# Editing a minibinder against a Kangiella carrier domain

The surface covered by the starting binder was a largely helical face of a carrier domain-containing protein from Kangiella, with exposed hydrophobic side chains lying among acidic ones. All structures and binding effects described here were computed, not measured.

Target sequence: MTFLYKLIVLCQEYEIIPKDNIEQQLDADLLEAGIIDSMGVVLFQELLSEKFDIDVPTEKFIIELRTLRAISDYVQLQLTEEELELACA

Starting binder, 91 residues: SPRAARRAARRAARAGRLTERQVRRGLRAARRLIGEIEEIIDLVEEAARRPSPEDRRRIELYVDFILDLLEELPPADAERLRRRLEAVLAR

Folding the sequences together gives this model.
């Protein structure tokens, strides 16, 4: 299982993103398309802090991290190989 | 719009599922949200001092985010922050 798909499952469990057919929206702009709202960004930050001990500034979600793929790539850069392996197990 | 309707529906669904524990967490989240919004308003103010095309785009994104997040706050807090945002944008 890739980290991106693990992240998607976690986000669905936390009701940050919908549980339906998200695989075709990995590159969709989350805020512009309405897949998440501003409170969804706050919940996403909380999820990343709780599960991965990563603190992502809100402005980064607003400006740069606008897709599930972009968020996944950014998070993976913050994790060690061991942390990634454990997350994907 | 359909996008705004979906966001409103998700917001309403969240409100309907709150427990006492979640209400206490929500109160702490409101203080956190106020702080986050104030910080983003500061970013709007900073960007407005240097009106590049990139800064205009950033301001648009920040404002959209702020206005959407204000709907999660008690009315008095939301109105105070809205007035501050409007004052910053009027310059």
């Amino acid at each position: 299982m890739t980290f991106l798909y693990k992240l998607i499952v976690l986000c669905q469990e936390y009701e940050i993103i919908p549980k339906d057919n998200i695989e075709q929206q990995l590159d969709a702009d989350l805020l512009e398309a309405g897949i998440i709202d501003s409170m969804g960004v706050v919940l996403f930050q909380e999820l990343l802090s709780e599960k991965f001990d990563i603190d992502v500034p809100t402005e980064k979600f607003i400006i740069e991290l606008r897709t599930l793929r972009a968020i996944s790539d950014y998070v993976q850069l913050q994790l060690t190989e061991e942390e990634l392996e454990l997350a994907c197990a | 719009s359909p996008r705004a309707a979906r966001r409103a529906a998700r917001r309403a669904a969240r409100a309907g599922r709150l427990t006492e524990r979640q209400v206490r967490r929500g109160l702490r989240a409101a203080r956190r949200l106020i702080g986050e919004i104030e910080e983003i308003i500061d970013l709007v103010e900073e960007a407005a001092r240097r009106p590049s095309p990139e800064d205009r785009r950033r301001i648009e994104l920040y404002v959209d985010f702020i206005l959407d997040l204000l709907e999660e706050l008690p009315p008095a807090d939301a109105e105070r922050l809205r007035r501050r945002l409007e004052a910053v944008l009027a310059r």

Binder helix 1 lay near target E32 to D37, while helices 2 and 3 covered target S38, M39, V41, V42, T58, E59, I62 and I63. Each round edited the working design, the best binder so far, and edits were kept only if the prediction improved.

## Round 1: R25L

Binder R25, in helix 2, had no lasting contact with the target. With leucine there, predicted affinity was higher. L25 nestled against target Y14, L43, E46 and L47, and binder R21 also reached Y14. Leucine probably suited this mostly nonpolar patch better than a charged side chain. R25L joined the working design.

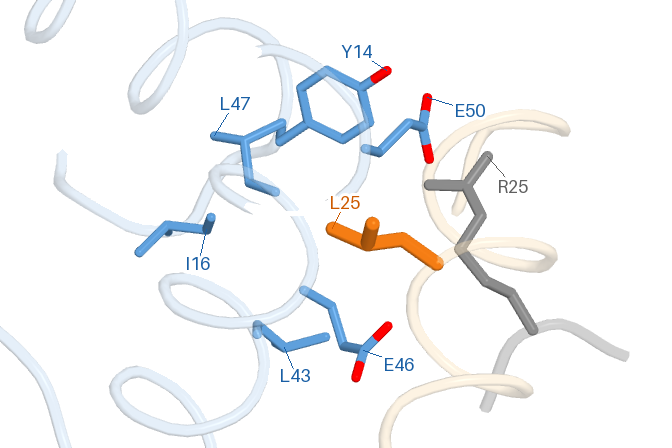
R25L near target Y14, L43, E46 and L47, with the old side chain gray (overlaid on the new pose), the new one orange and target residues blue. The close-ups each come from a single predicted structure, whose polar contacts are dashed; a bond that most other predictions lack is treated as absent in the text.

## Round 2: R24K, Y62L and F65L

Binder R24, in helix 2, made no regular contact. In helix 3, Y62 rested against target I62 and I63, and F65 against target S38, V41, T58 and I62. The edited design was predicted to bind far worse. K24 and L62 stayed off the target, while L65 retained only S38 and I62. The leucines probably covered less surface than the rings had, although no single edit could be blamed.

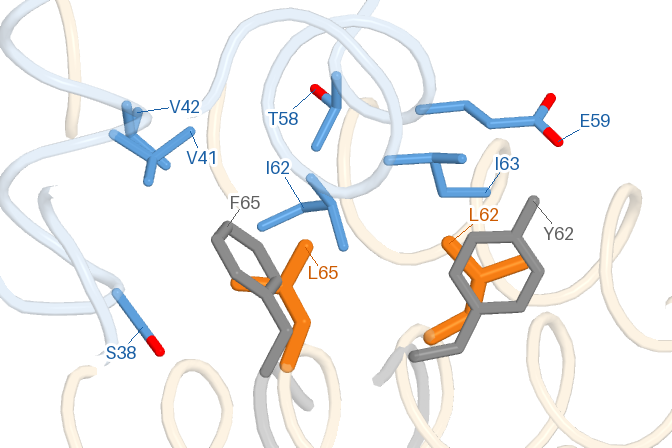
F65L and Y62L near target S38, V41, T58, I62 and I63.

## Round 3: R32H

Binder R32, in helix 2, formed a salt bridge with target E46. Histidine was predicted to be neutral. H32 only grazed E46, suggesting that this bridge contributed little.

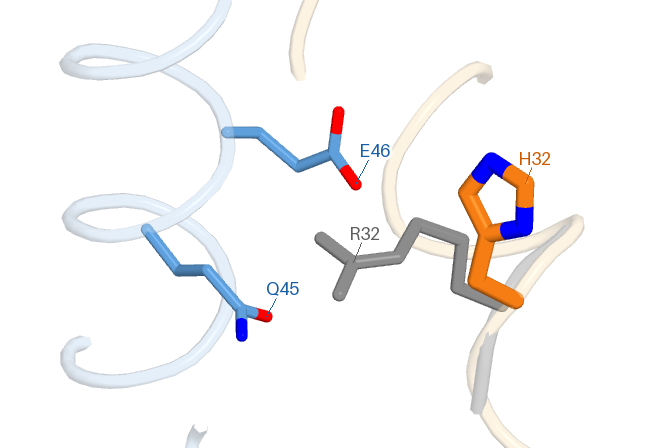
R32H beside target Q45 and E46.

## Round 4: I40N

Binder I40, in helix 2, lay against target T58 and I62. Asparagine was predicted to impair binding. N40 hydrogen-bonded to T58 but lost the nonpolar contacts, and the bond probably could not repay the cost of stripping water from a polar group.

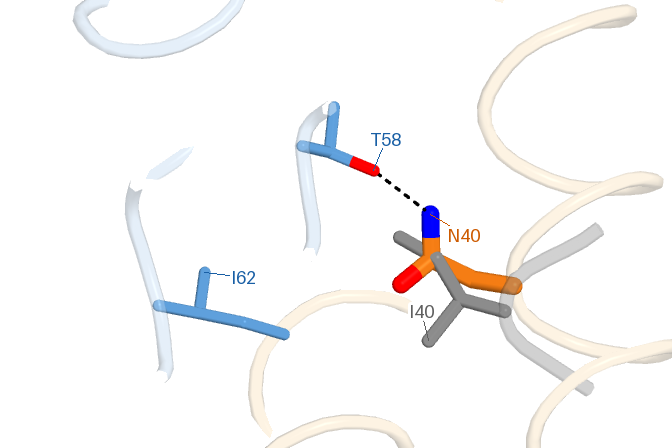
I40N beside target T58 and I62.

## Round 5: A13I, E36R and E39R

Binder A13, in helix 1, brushed target E15. In helix 2, E36 hydrogen-bonded to target T58, and E39 had no regular partner. Together the edits were predicted to stabilize the complex.

I13 still only brushed E15. R36, however, lay along target V42 and Q45 and formed a salt bridge with target E46, while R39 paired with target E59. Reversing these charges probably turned repulsion from an acidic surface into attraction. All three edits entered the working design.

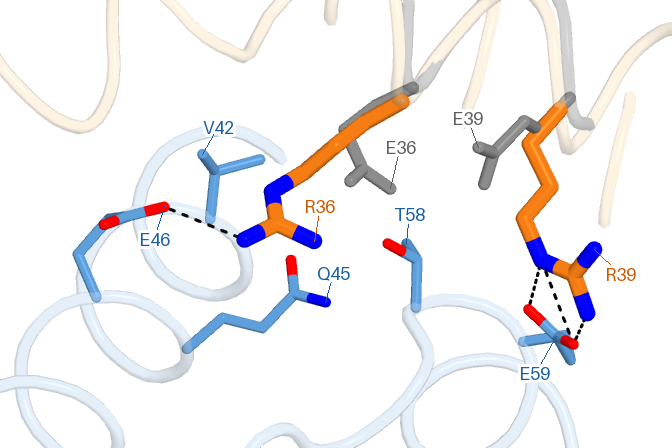
E36R and E39R near target V42, Q45, E46, T58 and E59.

## Round 6: D68E

Binder D68, in helix 3, hydrogen-bonded to the side chain and backbone of target S38. Glutamate left predicted affinity about the same. E68 preserved these bonds, though its charge sat near target D37. Either acid apparently could serve S38.

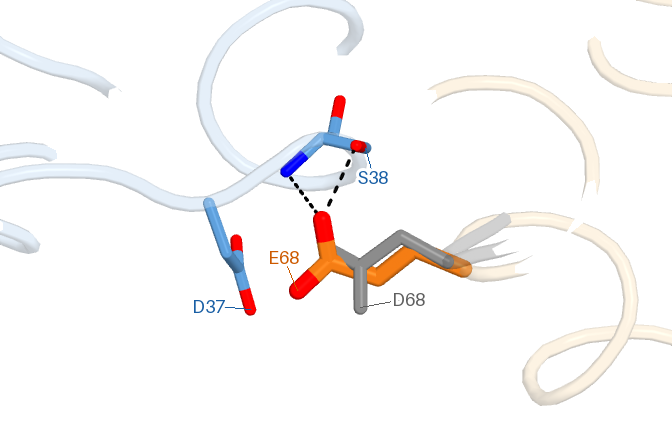
D68E beside target D37 and S38.

## Round 7: R21E, R32H and E46Q

In binder helix 2, R21 touched target E13 and Y14, R32 paired with target E46, and the binder's own E46 had no partner. The combination was predicted to be neutral. E21 kept the Y14 contact, H32 hydrogen-bonded to target E46, and Q46 stayed free. A new salt bridge from binder R24 to target E50 may have offset any loss.

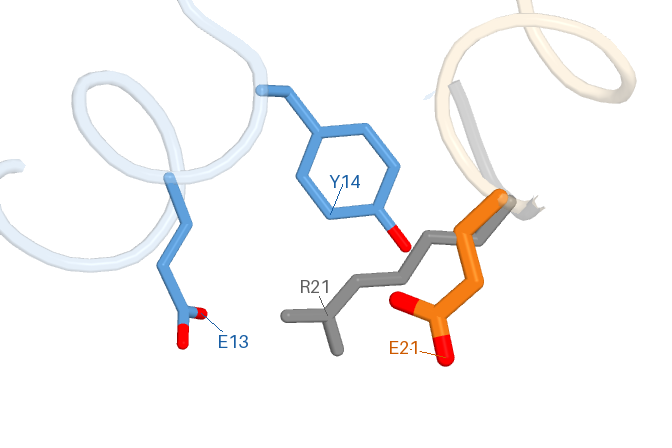
R21E beside target E13 and Y14.

## Round 8: R32H

The edit to binder R32, which bridged to target E46, was tested alone again, now with R36 present. Predicted binding was essentially unchanged. H32 lay against E46 and hydrogen-bonded to it, apparently an adequate substitute.

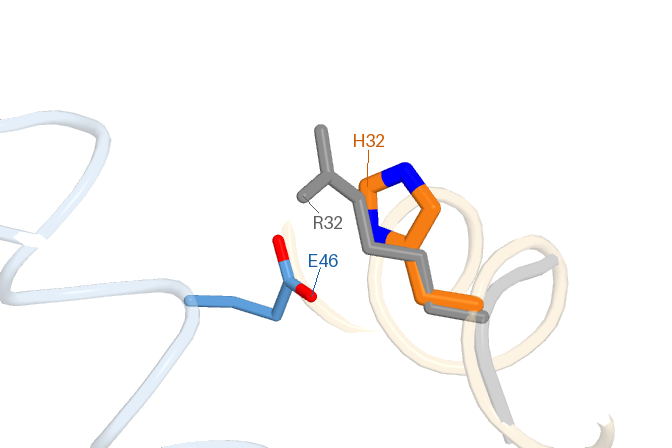
R32H beside target E46.

## Round 9: R32H, R58K and R91Q

Binder R32 paired with target E46, R58 in helix 3 touched target I63, and the terminal R91 was unengaged. This variant was predicted to bind about equally well. H32 again hydrogen-bonded to E46, and Q91 stayed free. K58 kept the I63 contact, probably because lysine also has a long hydrocarbon stem.

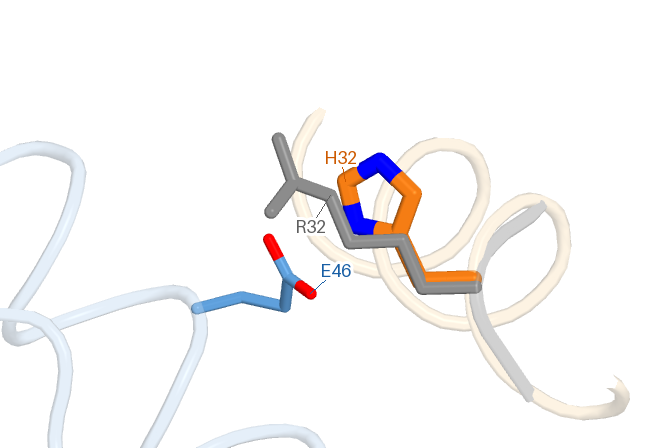
R32H next to target E46.

## Round 10: I40L

Binder I40 now contacted target T58, E59 and I62. Leucine was predicted to be neutral. L40 reached the same residues, although binder D68 lost some contact with target S38. Taken with I40N, this suggested that nonpolar character mattered more than branching.

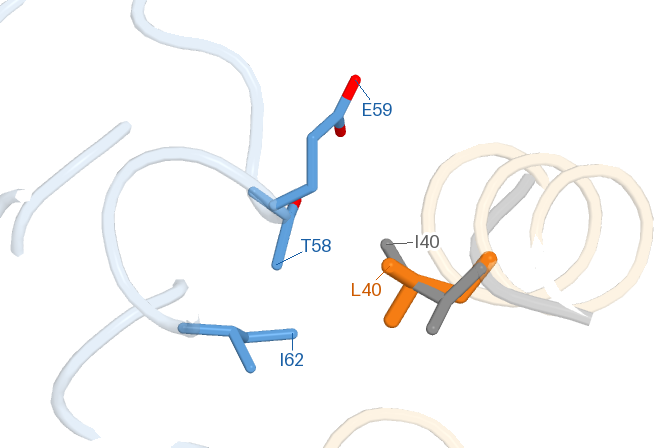
I40L against target T58, E59 and I62.

## Round 11: Q22L, L33A and I40L

In binder helix 2, Q22 touched target Y14, L33 covered target M39 and V42, and I40 met target T58, E59 and I62. Predicted affinity hardly moved. L22 and L40 kept those partners, whereas A33 only skimmed V42. Either L33 contributed little, or new bonds from binder R36 to target Q45 and D55 compensated.

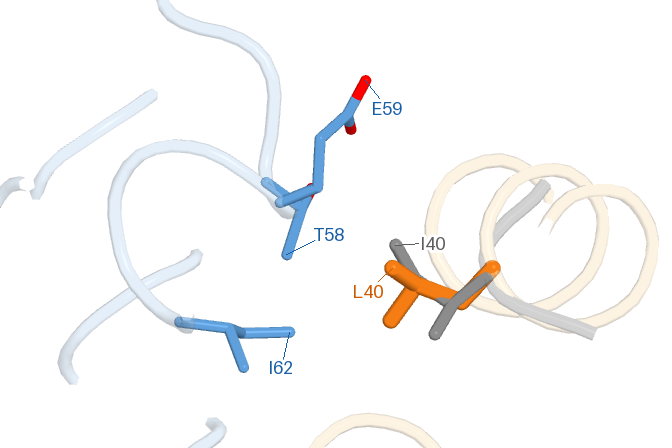
I40L near target T58, E59 and I62.

## Round 12: R6Q, I13A and R32H

In helix 1, binder R6 grazed target A33 and G34, and I13 grazed target E15; R32 paired with target E46. The edits were predicted to be neutral overall. Q6 and A13 were out of contact, H32 hydrogen-bonded to E46, and binder R24 bridged to target E50. Since alanine could return at position 13, the gain in round 5 probably came from one or both arginines.

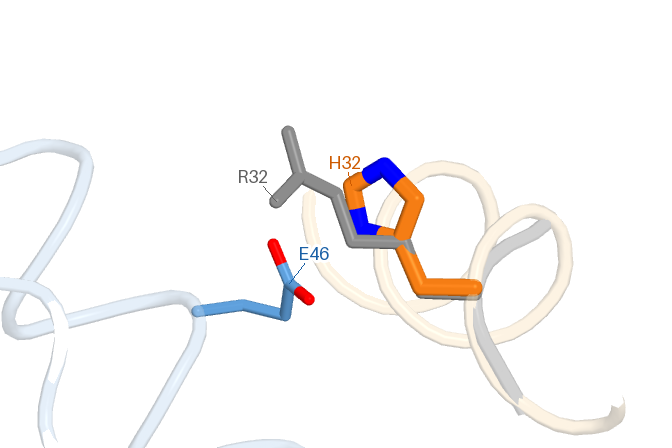
R32H alongside target E46.

## Round 13: R6E, R14S and L18T

Binder R6 brushed target A33 and G34, R14 in helix 1 brushed target M39 and L43, and L18 in the following loop had no partner. Predicted binding stayed level. None of the replacements engaged the target, so these positions appeared peripheral.

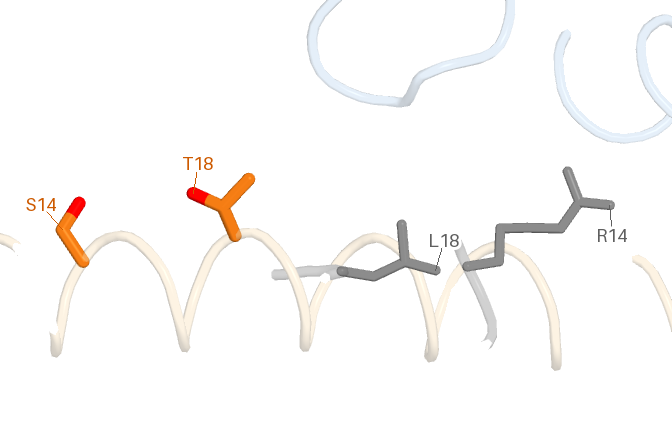
R14S and L18T, with the old binder overlaid on the new pose and no target residue near enough to draw.

## Round 14: A29R, F65L and E72L

Binder A29, in helix 2, lightly touched target M39, V42, L43 and E46. F65 covered target S38, V41, T58 and I62, while E72 in helix 3 touched target M39 near the like-charged D37. The edits were predicted to be strongly deleterious. No reliable binding arrangement emerged, so new contacts could not be assigned. Crowding by R29 and loss of the F65 ring were possible causes.

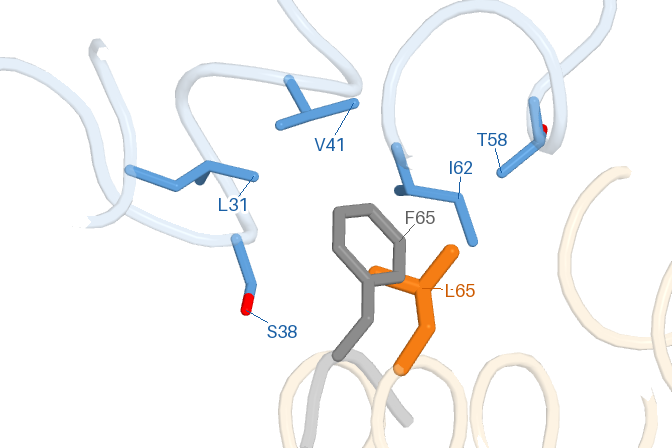
F65L with target L31, S38, V41, T58 and I62.

## Round 15: R28K, L61Q and F65L

Binder R28, in helix 2, bridged to target E46 and E50. In helix 3, L61 touched target I63, and F65 covered target S38, V41, T58 and I62. Predicted affinity was lower with these edits. K28 kept its bridge to E50 only, Q61 shifted to I62, and L65 again lost V41 and T58. Binder I40 also left target I62. Looser packing was a likely cause, although F65L was never tested alone.

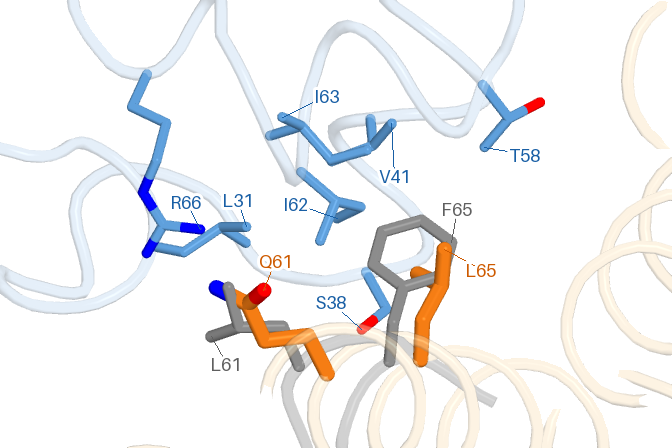
F65L and L61Q near target S38, V41, T58, I62 and I63.

## Round 16: R7K, L33I and F65W

Binder R7, in helix 1, touched target D37, L33 met target M39 and V42, and F65 covered target S38, V41, T58 and I62. This design was predicted to bind about as well as the working design. K7 kept D37, and I33 kept M39. W65 lost V41 but held S38, T58 and I62, adding a backbone hydrogen bond to S38. A large aromatic ring apparently filled this site better than leucine.

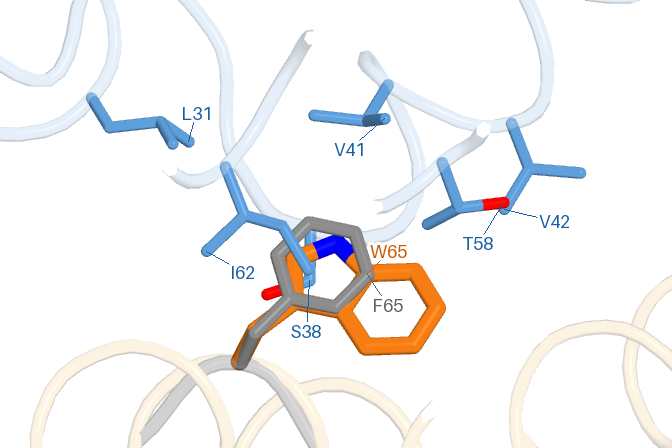
F65W among target S38, V41, T58 and I62.

## Round 17: A29W, R32Y and Y62V

Binder A29 sat lightly against target M39, V42, L43 and E46, R32 paired with target E46, and Y62 spanned target E59, I62 and I63. The combination was predicted to destabilize the complex greatly. W29 touched M39, Y32 hydrogen-bonded to E46, and V62 retained only I62. Binder Q22 and L25 both lost target Y14, and L25 also lost target L47. Tryptophan may have pried helix 2 away while valine covered too little, but these effects were not separated.

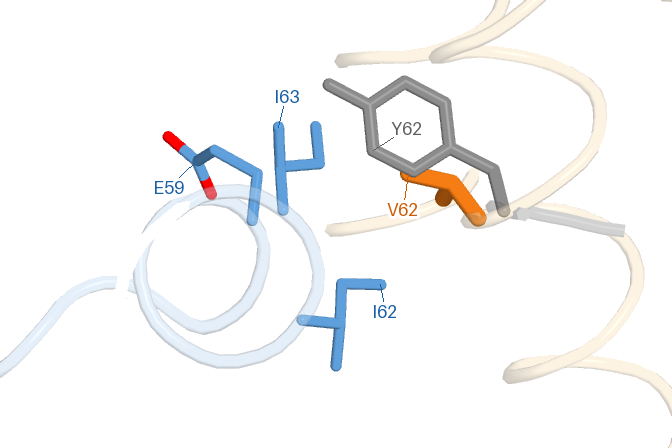
Y62V beside target E59, I62 and I63.

## Round 18: R3G, R10Y and L43F

In helix 1, binder R3 skimmed target L31, E32 and G34, and R10 skimmed target E15, I16 and D37. Binder L43, in helix 2, rested on target E59. The edits were predicted to impair binding. G3 and Y10 made no lasting contact. F43 still touched E59, but binder R39 and I40 lost it, and D68 lost its bond to the backbone of target S38. The ring may have displaced its neighbours, and removing positive charge may also have weakened attraction.

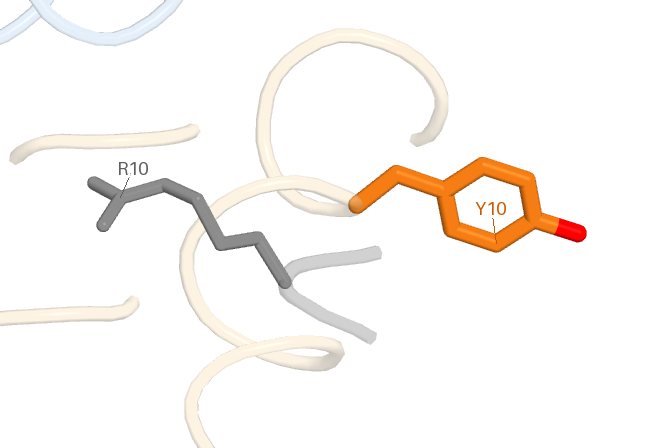
R10Y, with the old binder overlaid on the new pose and no target residue near enough to draw.

## The final design

The best design came from round 5 and carried A13I, R25L, E36R and E39R. It was predicted to bind far better than the starting binder, with a confidently modelled interface.

Final sequence: SPRAARRAARRAIRAGRLTERQVRLGLRAARRLIGRIERIIDLVEEAARRPSPEDRRRIELYVDFILDLLEELPPADAERLRRRLEAVLAR

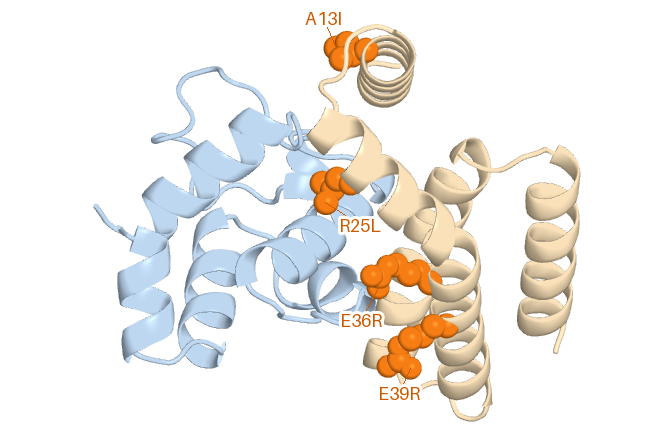
The final complex, with the target pale blue, the binder pale orange and side chains that differ from the start as orange spheres.

## What this target wants from a binder

The predictions favored an interface carried by binder helices 2 and 3. Position 25 was well served by leucine against target Y14, L43 and L47, and position 40 by isoleucine or leucine against target T58 and I62. Aromatic residues appeared preferable at binder 62 and 65, covering the target from S38 to I62 and I63, though that evidence came from combined edits.

Around these contacts, the predictions favored positive charge, with binder R36 and R39 facing target E46 and E59. Binder 32 accepted arginine or histidine, and 68 accepted either acid beside target S38. Positions 6, 13, 14 and 33 tolerated change.

The predictions argued against asparagine at binder 40 and against having acids at both 36 and 39. Less certainly, they disfavored smaller aliphatic residues at 62 or 65, bulky ones at 29, and phenylalanine at 43 combined with the loss of R3 and R10.